Mutating a minibinder against an LTXXQ motif family protein from Tepidimonas

The site on this Tepidimonas LTXXQ motif family protein poses a problem of mixed chemistry: a small hydrophobic patch lies on a helical surface crowded with arginine and lysine. A binder has to cover the nonpolar part while accommodating the long, positively charged side chains around it. Every structure and binding effect described here is a computed prediction, and nothing has been measured.

Target sequence: MTTPFFATRRSQVRRATTAALLAGGLALAAAPALARTSVADESTPIAELMPLLIKHDAQLGLNDAQRQALEQFRKEAMPRRIALTKRIRDLRGELRLAILEGAPAARRDELRQQLVQAEQEHLQARERCVDFVRSTLSPEQFARVRQWYIDGIQ

Starting binder, 70 residues: SMSNEEALIMAMEYGLNRPEGQPFSPIDSEQILNGLFDIADEVEDNPDKKYTLDELKDRIDAVFAKYEGR

Computed backbone of the complex, before any changes:
Amino acid sequence: MTTPFFATRRSQVRRATTAALLAGGLALAAAPALARTSVADESTPIAELMPLLIKHDAQLGLNDAQRQALEQFRKEAMPRRIALTKRIRDLRGELRLAILEGAPAARRDELRQQLVQAEQEHLQARERCVDFVRSTLSPEQFARVRQWYIDGIQ
Amino acid sequence: SMSNEEALIMAMEYGLNRPEGQPFSPIDSEQILNGLFDIADEVEDNPDKKYTLDELKDRIDAVFAKYEGR
């Protein structure tokens, strides 16, 4: 495999606003807080950093060891990220249907608990990715990534 | 050559990170994810068929194209 992940990919933009858990599913008469047209990742307080690294690859100046470490981490982490994303989507669909159909409280409670647990696992996986990026980059490089992230969420 | 599993993992990464700066509504985002995982299910359900990364990326692009500009 010869795919240059960092050099050939444009990173996606993830809006990490925190309103998705409360307002995203129940925006009633007034849309809470503003533009809720952001992408699906608003359910977590932190977006994926790897796309941001890819977007700014030319400005980061990664050496070969850093590139290899980041590529290896992505390869090893991606199967679980895919599985968690699918599990969360499936649980959201099952819970939505159970709520609309008035399923027994015990079933709705079970689905809700599983969804919260899956979302916690997803957030923890993003935290591990951020920790890995911080440990792999120099302090100066990571300070740039952090600033690009902060600038982009506004 | 790349196995179906390797191609699918790379294609799914492409889709989950695609495209930078493309905001979708929450409903459209769910439908896009449904389309991506329908492709993944097809690949898993047909182990005797060969799938390439480029083919899977093209199919993923077609899923997104249904919702772009809405």
């Amino acid at each position: 495999m010869t795919t240059p992940f960092f050099a050939t990919r444009r990173s996606q933009v993830r809006r990490a606003t925190t309103a998705a858990l409360l307002a995203g599913g129940l925006a009633l008469a007034a849309a809470p807080a503003l533009a809720r047209t952001s992408v699906a990742d608003e359910s977590t307080p932190i977006a994926e950093l790897m796309p941001l690294l890819i977007k700014h690859d030319a400005q980061l100046g990664l050496n070969d060891a850093q590139r290899q470490a980041l590529e290896q981490f992505r390869k090893e982490a991606m199967p679980r990220r895919i599985a968690l994303t699918k599990r969360i989507r499936d649980l959201r669909g099952e819970l939505r249907l159970a709520i609309l159909e008035g399923a027994p409280a015990a079933r709705r409670d079970e689905l809700r608990q599983q969804l919260v647990q899956a979302e916690q696992e997803h957030l923890q996986a993003r935290e591990r990715c951020v920790d890995f990026v911080r440990s792999t980059l120099s302090p100066e490089q990571f300070a740039r990534v952090r600033q690009w992230y902060i600038d982009g969420i506004q | 050559s790349m196995s179906n599993e390797e191609a699918l993992i790379m294609a799914m990464e492409y889709g989950l990170n695609r495209p930078e700066g493309q905001p979708f509504s929450p409903i459209d985002s769910e439908q896009i994810l449904n389309g991506l995982f329908d492709i993944a299910d097809e690949v898993e359900d047909n182990p005797d068929k060969k799938y390439t990364l480029d083919e899977l990326k093209d199919r993923i692009d077609a899923v997104f194209a249904k919702y772009e500009g809405r």

In the starting model, the binder's first helix lays Ile9, Met12 and Leu16 over target Met78 and Ile82, with Glu13 and Asn17 supplying polar contacts. Its second helix presents Glu30, Leu33, Asn34, Phe37 and Asp41 to the target stretch from Ile82 to Arg96. Each candidate carries one binder mutation and is compared with the template, the best design so far.

Candidate 1. With tyrosine in place of Glu20, the modelled interface is essentially unchanged. The glutamate, on the first helix, has no steady partner in the starting design. In a shifted pose, the tyrosine packs against target Thr37 and Ser38 and hydrogen bonds with the Arg36 to Ser38 stretch, largely through the target's backbone. These added contacts bring no net gain, and the starting design remains the template.

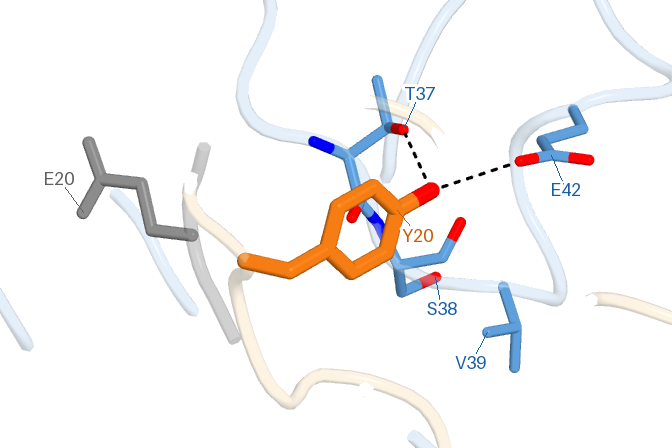
Tyrosine (orange) in place of Glu20 (gray, old binder overlaid on the new pose), with target Thr37, Ser38, Val39 and Glu42 in blue. Here and below, any dashes link polar atoms that lie close in one sampled model; only those that persist from model to model count as bonds in the text.

Candidate 2. Arginine in place of Glu13 makes the modelled interface deteriorate sharply. The glutamate, on the first helix, packs against target Arg74 and Met78 and forms a salt bridge with Arg74. The mutant cannot be placed with confidence, so its contacts are unknown, but setting one positive charge against another is a likely cause.

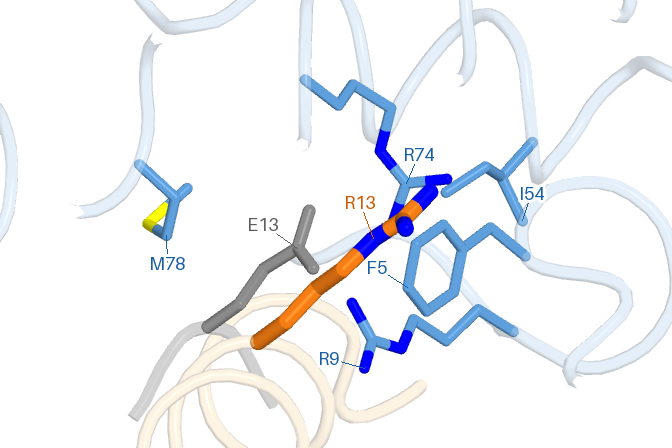
Arginine in place of Glu13, overlaid on the template's pose near target Arg74 and Met78.

Candidate 3. Leucine in place of Gln22 improves the modelled interface. The glutamine sits in a binder loop and holds no lasting contact, whereas the leucine, after a shift in pose, rests against target Arg36, Thr37 and Ser38. A nonpolar side chain may gain by covering the carbon-rich parts of this stretch. This candidate becomes the template.

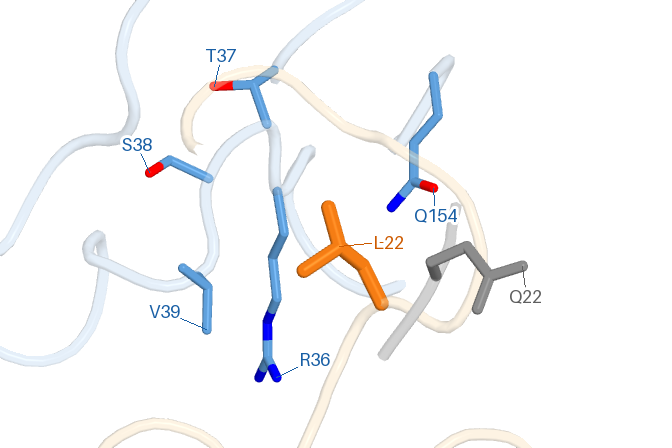
Leucine in place of Gln22, with target Arg36, Thr37, Ser38 and Val39.

Candidate 4. With asparagine in place of Asp41, the modelled interface deteriorates severely. The aspartate, on the second helix, forms a salt bridge with target Lys86, and the mutant yields no reliable pose. Asparagine is nearly the same size and shape but neutral, which points to the negative charge as the property that matters.

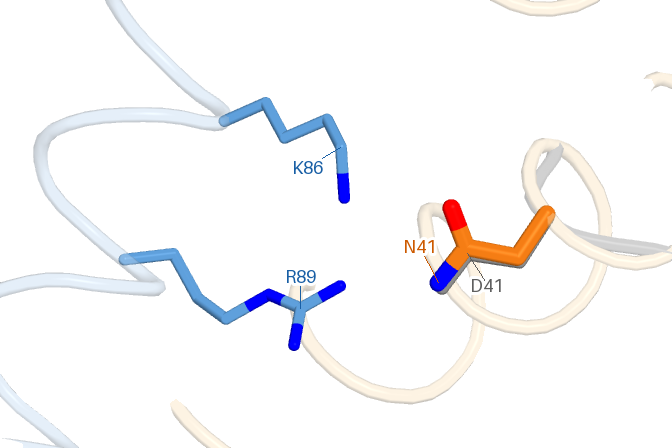
Asparagine in place of Asp41, overlaid on the template's pose beside target Lys86 and Arg89.

Candidate 5. Aspartate in place of Phe37 causes a large deterioration of the modelled interface. From the second helix, the aromatic ring lies across target Ile82, Thr85, Lys86 and Arg89. No trustworthy placement emerges for the mutant. Despite the basic neighbours, the position seems to need a broad nonpolar surface, which a short, strongly hydrated carboxylate cannot offer.

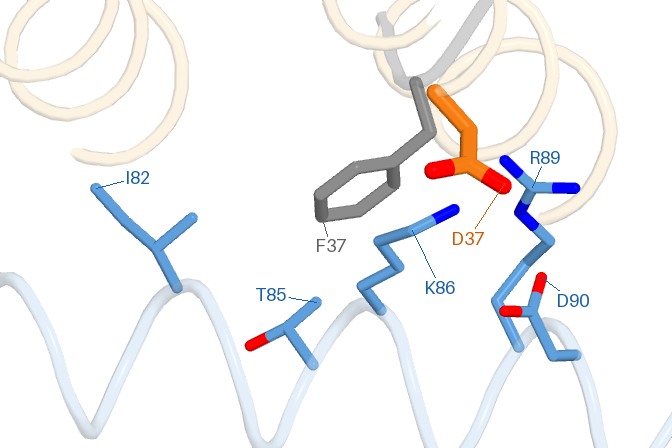
Aspartate in place of Phe37, overlaid on the template's pose among target Ile82, Thr85, Lys86, Arg89 and Asp90.

Candidate 6. The mutation is methionine in place of Glu30, and the modelled interface deteriorates. The salt bridge from this second-helix position to target Arg96 disappears. The binder adopts a different pose, in which the methionine only grazes Arg89, suggesting that the ion pair helps set the binder's orientation.

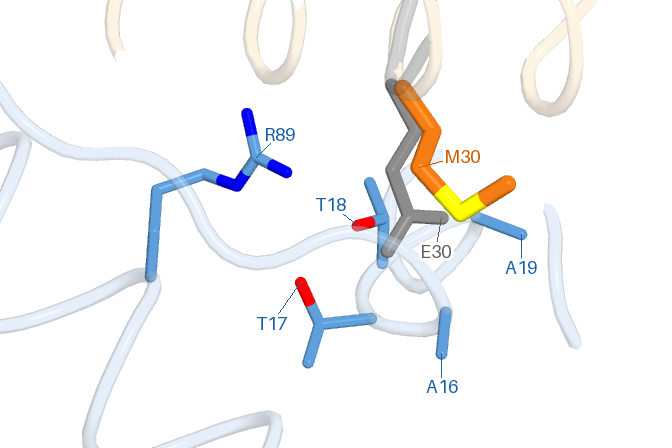
Methionine in place of Glu30, old binder overlaid on the new pose, with target Ala16 to Ala19 and Arg89.

Candidate 7. Leucine in place of Pro19 improves the modelled interface greatly. The proline, in the first helix, just brushes target Gln154, and the leucine has no steady contact, so the effect appears indirect. As the pose shifts, binder Glu20 gains salt bridges with target Arg81 and Arg126, and binder Leu33 packs against Arg89. Meanwhile, binder Leu22 leaves Arg36 and Thr37, and binder Leu16 loses a backbone hydrogen bond to Ser38. Proline lacks the amide hydrogen used in helical hydrogen bonding, so replacing it may let the helix present Glu20 better. The template now carries both Leu19 and Leu22.

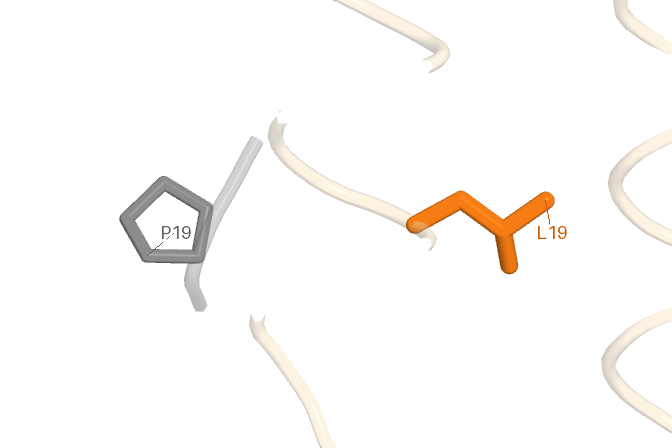
Leucine in place of Pro19, old binder overlaid on the new pose, with no target residue near enough to draw.

Candidate 8. With phenylalanine in place of Glu20, the modelled interface deteriorates markedly. The salt bridges to target Arg81 and Arg126 give way, in a shifted pose, to packing against target Asp41 and Thr85. An aromatic ring made little difference here in candidate 1, but the glutamate then had no ion pairs to lose. The cost of a mutation can depend on the template that receives it.

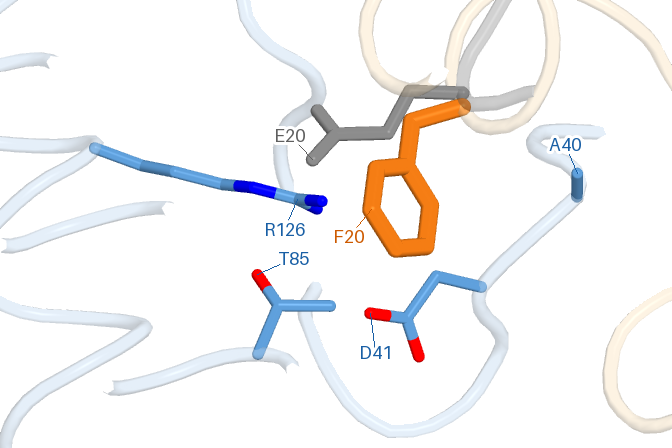
Phenylalanine in place of Glu20, old binder overlaid on the new pose, with target Asp41, Thr85 and Arg126.

Candidate 9. Isoleucine in place of Glu20 also brings a steep deterioration of the modelled interface. It packs against target Glu48 instead of pairing with the arginines, and as the binder moves, its Ile9 loses contact with target Ile82. Aliphatic bulk appears no better than aromatic bulk at replacing the charge.

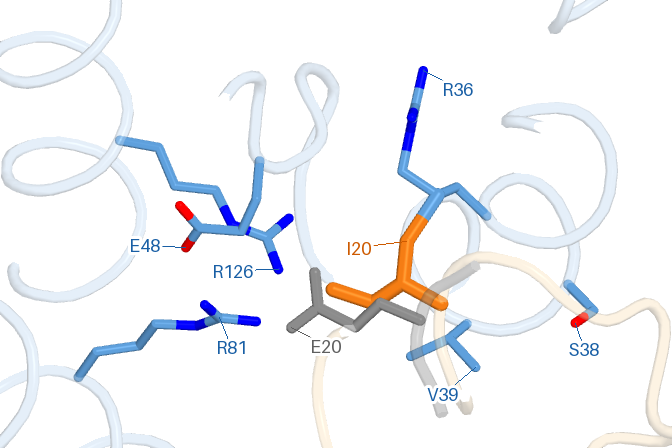
Isoleucine in place of Glu20, with target Glu48, Arg81 and Arg126.

Candidate 10. Glutamate in place of Asp38 leaves the modelled interface about level. The aspartate, on the second helix, forms a salt bridge with Arg15 in a target loop, while the longer glutamate finds no stable partner in the adjusted pose. This particular ion pair seems dispensable, perhaps because a loop is a mobile partner. The template keeps Asp38.

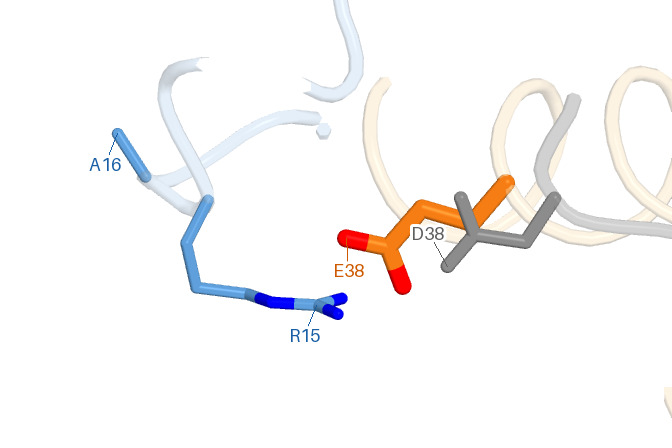
Glutamate in place of Asp38, with target Arg15 and Ala16.

Candidate 11. With aspartate in place of Gly21, the modelled interface neither improves nor deteriorates appreciably. The glycine, in the first helix, makes no steady contact. The pose shifts and the aspartate packs against target Arg15, though without a salt bridge. Placing an acid near an arginine is evidently not enough, and the mutation is not carried forward.

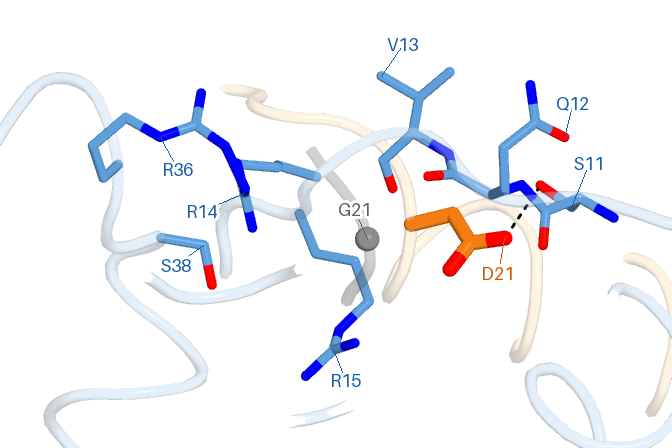
Aspartate in place of Gly21, with target Arg14, Arg15, Arg36 and Ser38.

Candidate 12. Aspartate in place of Glu42 has little effect on the modelled interface. The pose moves, but neither acid at this second-helix position engages the target consistently. Shortening a side chain that has no partner, while preserving its charge, plausibly changes little. Glu42 stays.

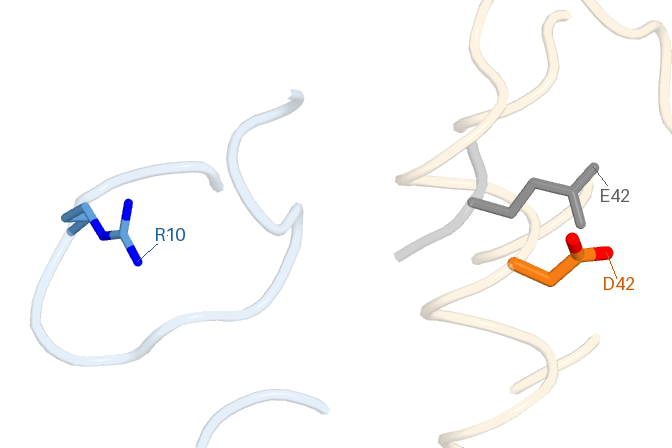
Aspartate in place of Glu42, with target Arg10.

Candidate 13. With histidine in place of Glu13, the modelled interface deteriorates. The ring still packs against target Arg74 and Met78, and adds packing and a hydrogen bond with Arg81, but the Arg74 salt bridge is gone. In the shifted pose, binder Ile9 reaches target Pro79 and binder Leu16 reaches Thr85, while binder Asn17 slips off Pro51. The new contacts apparently cannot repay what is lost.

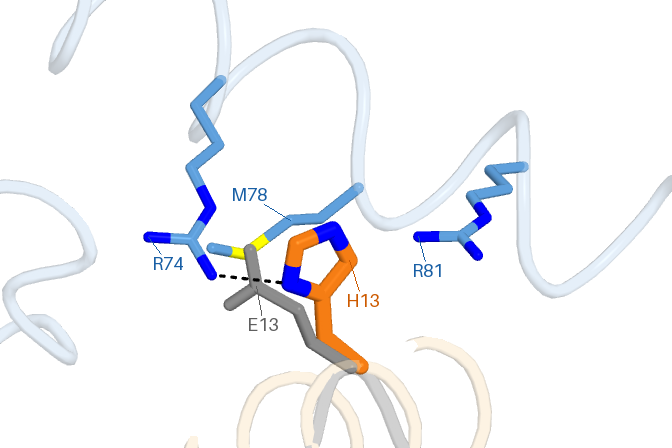
Histidine in place of Glu13, old binder overlaid on the new pose, with target Arg74, Met78 and Arg81.

Candidate 14. Glutamine in place of Asn34 makes the modelled interface deteriorate. Both amides hydrogen bond from the second helix to target Arg89, but with glutamine the pose shifts and binder Leu16 no longer packs against target Ile82. One reading is that the extra methylene preserves the hydrogen bond at the expense of the fit elsewhere.

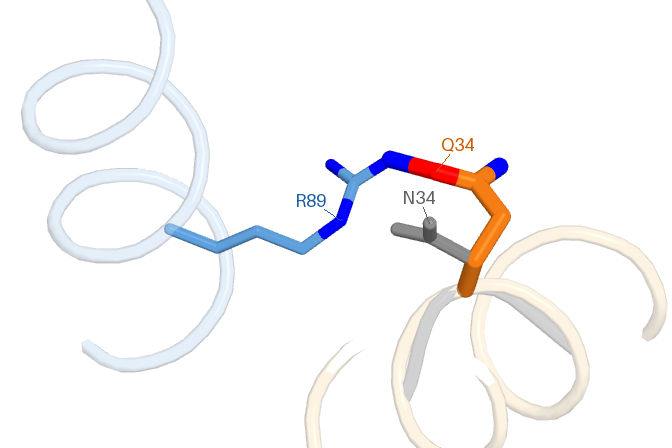
Glutamine in place of Asn34, old binder overlaid on the new pose, with target Arg89.

Candidate 15. With lysine in place of Gln31, the modelled interface holds steady. Neither side chain makes a persistent contact from this position on the second helix, although the pose shifts. An added positive charge seems tolerable where it does not meet the target's own. The template retains Gln31.

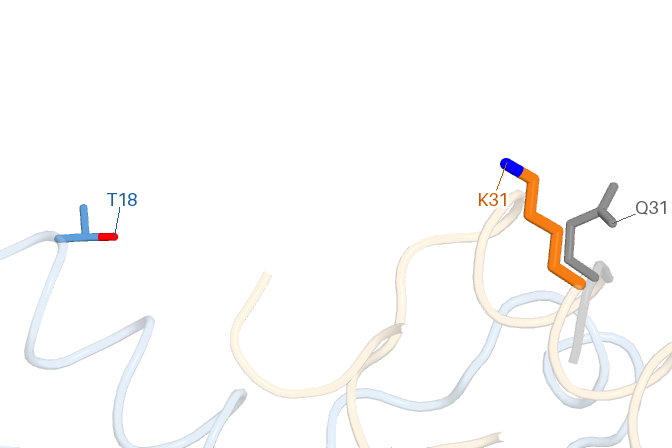
Lysine in place of Gln31, with target Thr18.

Candidate 16. Histidine in place of Asn17 leads the modelled interface to deteriorate. The asparagine, on the first helix, packs against target Pro51 and hydrogen bonds to Arg81. In the shifted pose, histidine retains only the packing, which suggests that the compact amide is better shaped to accept the arginine's hydrogen bond.

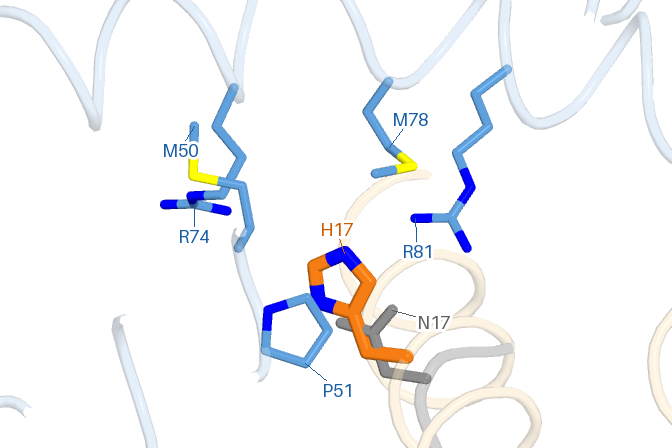
Histidine in place of Asn17, with target Met50, Pro51, Arg74, Met78 and Arg81.

Candidate 17. With alanine in place of Glu20, the modelled interface deteriorates, though less than with phenylalanine or isoleucine. The methyl group has no steady contact to replace the salt bridges to target Arg81 and Arg126, and the shifted binder loses the packing of its Ile9 on target Ile82. Removing the carboxylate thus appears costly in itself, and ill-fitting bulk may add to the penalty.

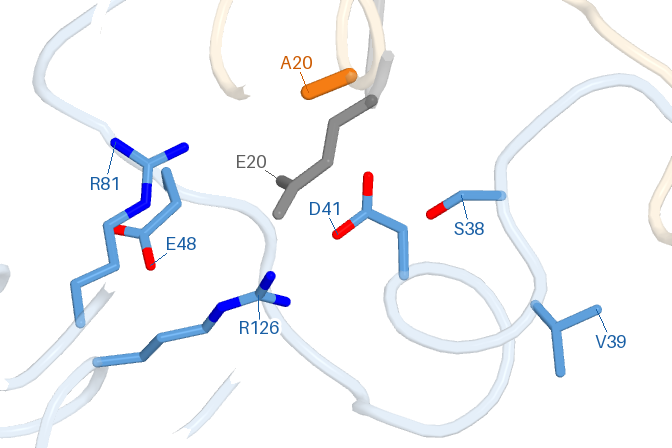
Alanine in place of Glu20, with target Glu48, Arg81 and Arg126.

Candidate 18. Glutamine in place of Glu13 produces a large deterioration of the modelled interface. It keeps the packing on target Met78 but loses Arg74 altogether, while the shifted pose brings binder Leu16 onto target Thr85. Because glutamine closely matches glutamate in shape, the missing charge is the likeliest cause. Histidine may have fared less badly because it kept touching Arg74 and also engaged Arg81.

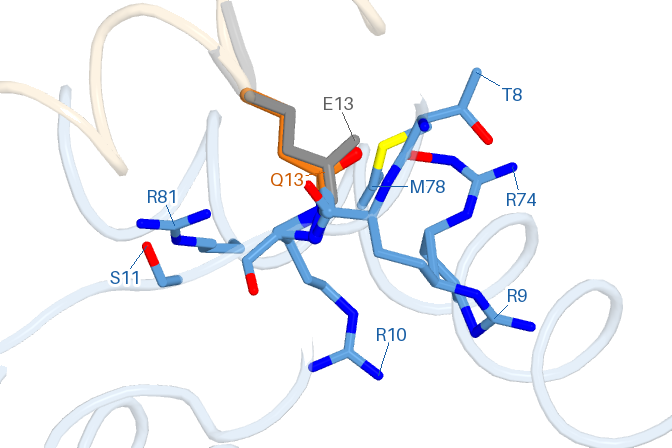
Glutamine in place of Glu13, old binder overlaid on the new pose, with target Arg74, Met78 and Arg81.

Candidate 19. With histidine in place of Glu20, the modelled interface deteriorates heavily. The ring makes only glancing contact with target Val39, Asp41, Arg81 and Arg126. The salt bridges vanish, the pose shifts, and binder Ile9 again parts from target Ile82. Polarity without negative charge does not seem to satisfy these arginines.

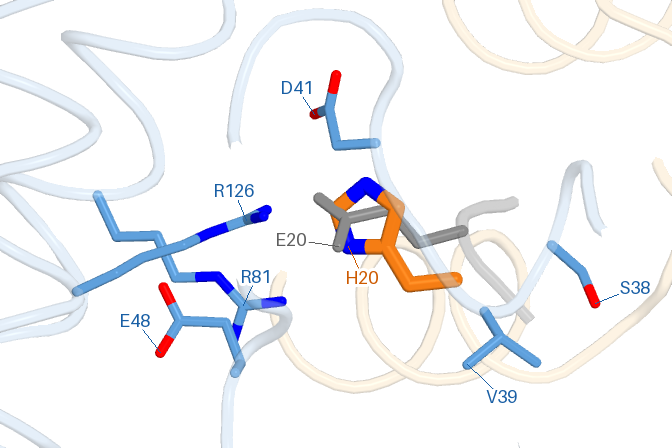
Histidine in place of Glu20, with target Val39, Asp41, Arg81 and Arg126.

The best design overall is candidate 7, with leucine in place of both Pro19 and Gln22. Its modelled interface is confidently predicted and much improved over the start, although neither leucine makes a steady target contact in it.

Final binder: SMSNEEALIMAMEYGLNRLEGLPFSPIDSEQILNGLFDIADEVEDNPDKKYTLDELKDRIDAVFAKYEGR

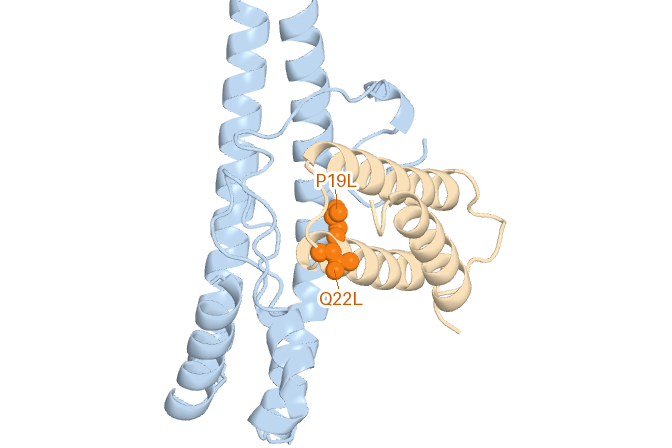
The whole final complex, with the target in pale blue, the binder in pale orange and the mutated side chains as orange spheres.

For this target, the predictions favor a nonpolar core flanked by precisely placed acids. Binder Phe37 supplies a large hydrophobic surface against target Ile82, Thr85, Lys86 and Arg89, alongside packing from binder Ile9, Met12, Leu16 and Leu33, which were not varied. The favored acids are Glu13 for target Arg74, Glu20 for Arg81 and Arg126, Glu30 for Arg96, and Asp41 for Lys86. Short amides suit binder positions 17 and 34, where asparagines hydrogen bond to target Arg81 and Arg89. Leucine is preferred to proline at position 19, probably for its effect on the helix, and helped at position 22 when introduced.

The predictions argue against neutralizing those acids, reversing the charge at position 13, putting an acid at 37, or enlarging either asparagine. Binder positions 21, 31, 38 and 42 tolerate the mutations tried but gain nothing from them. Extra contacts alone do not reliably improve predicted binding, least of all when they displace a salt bridge to one of the target's helices.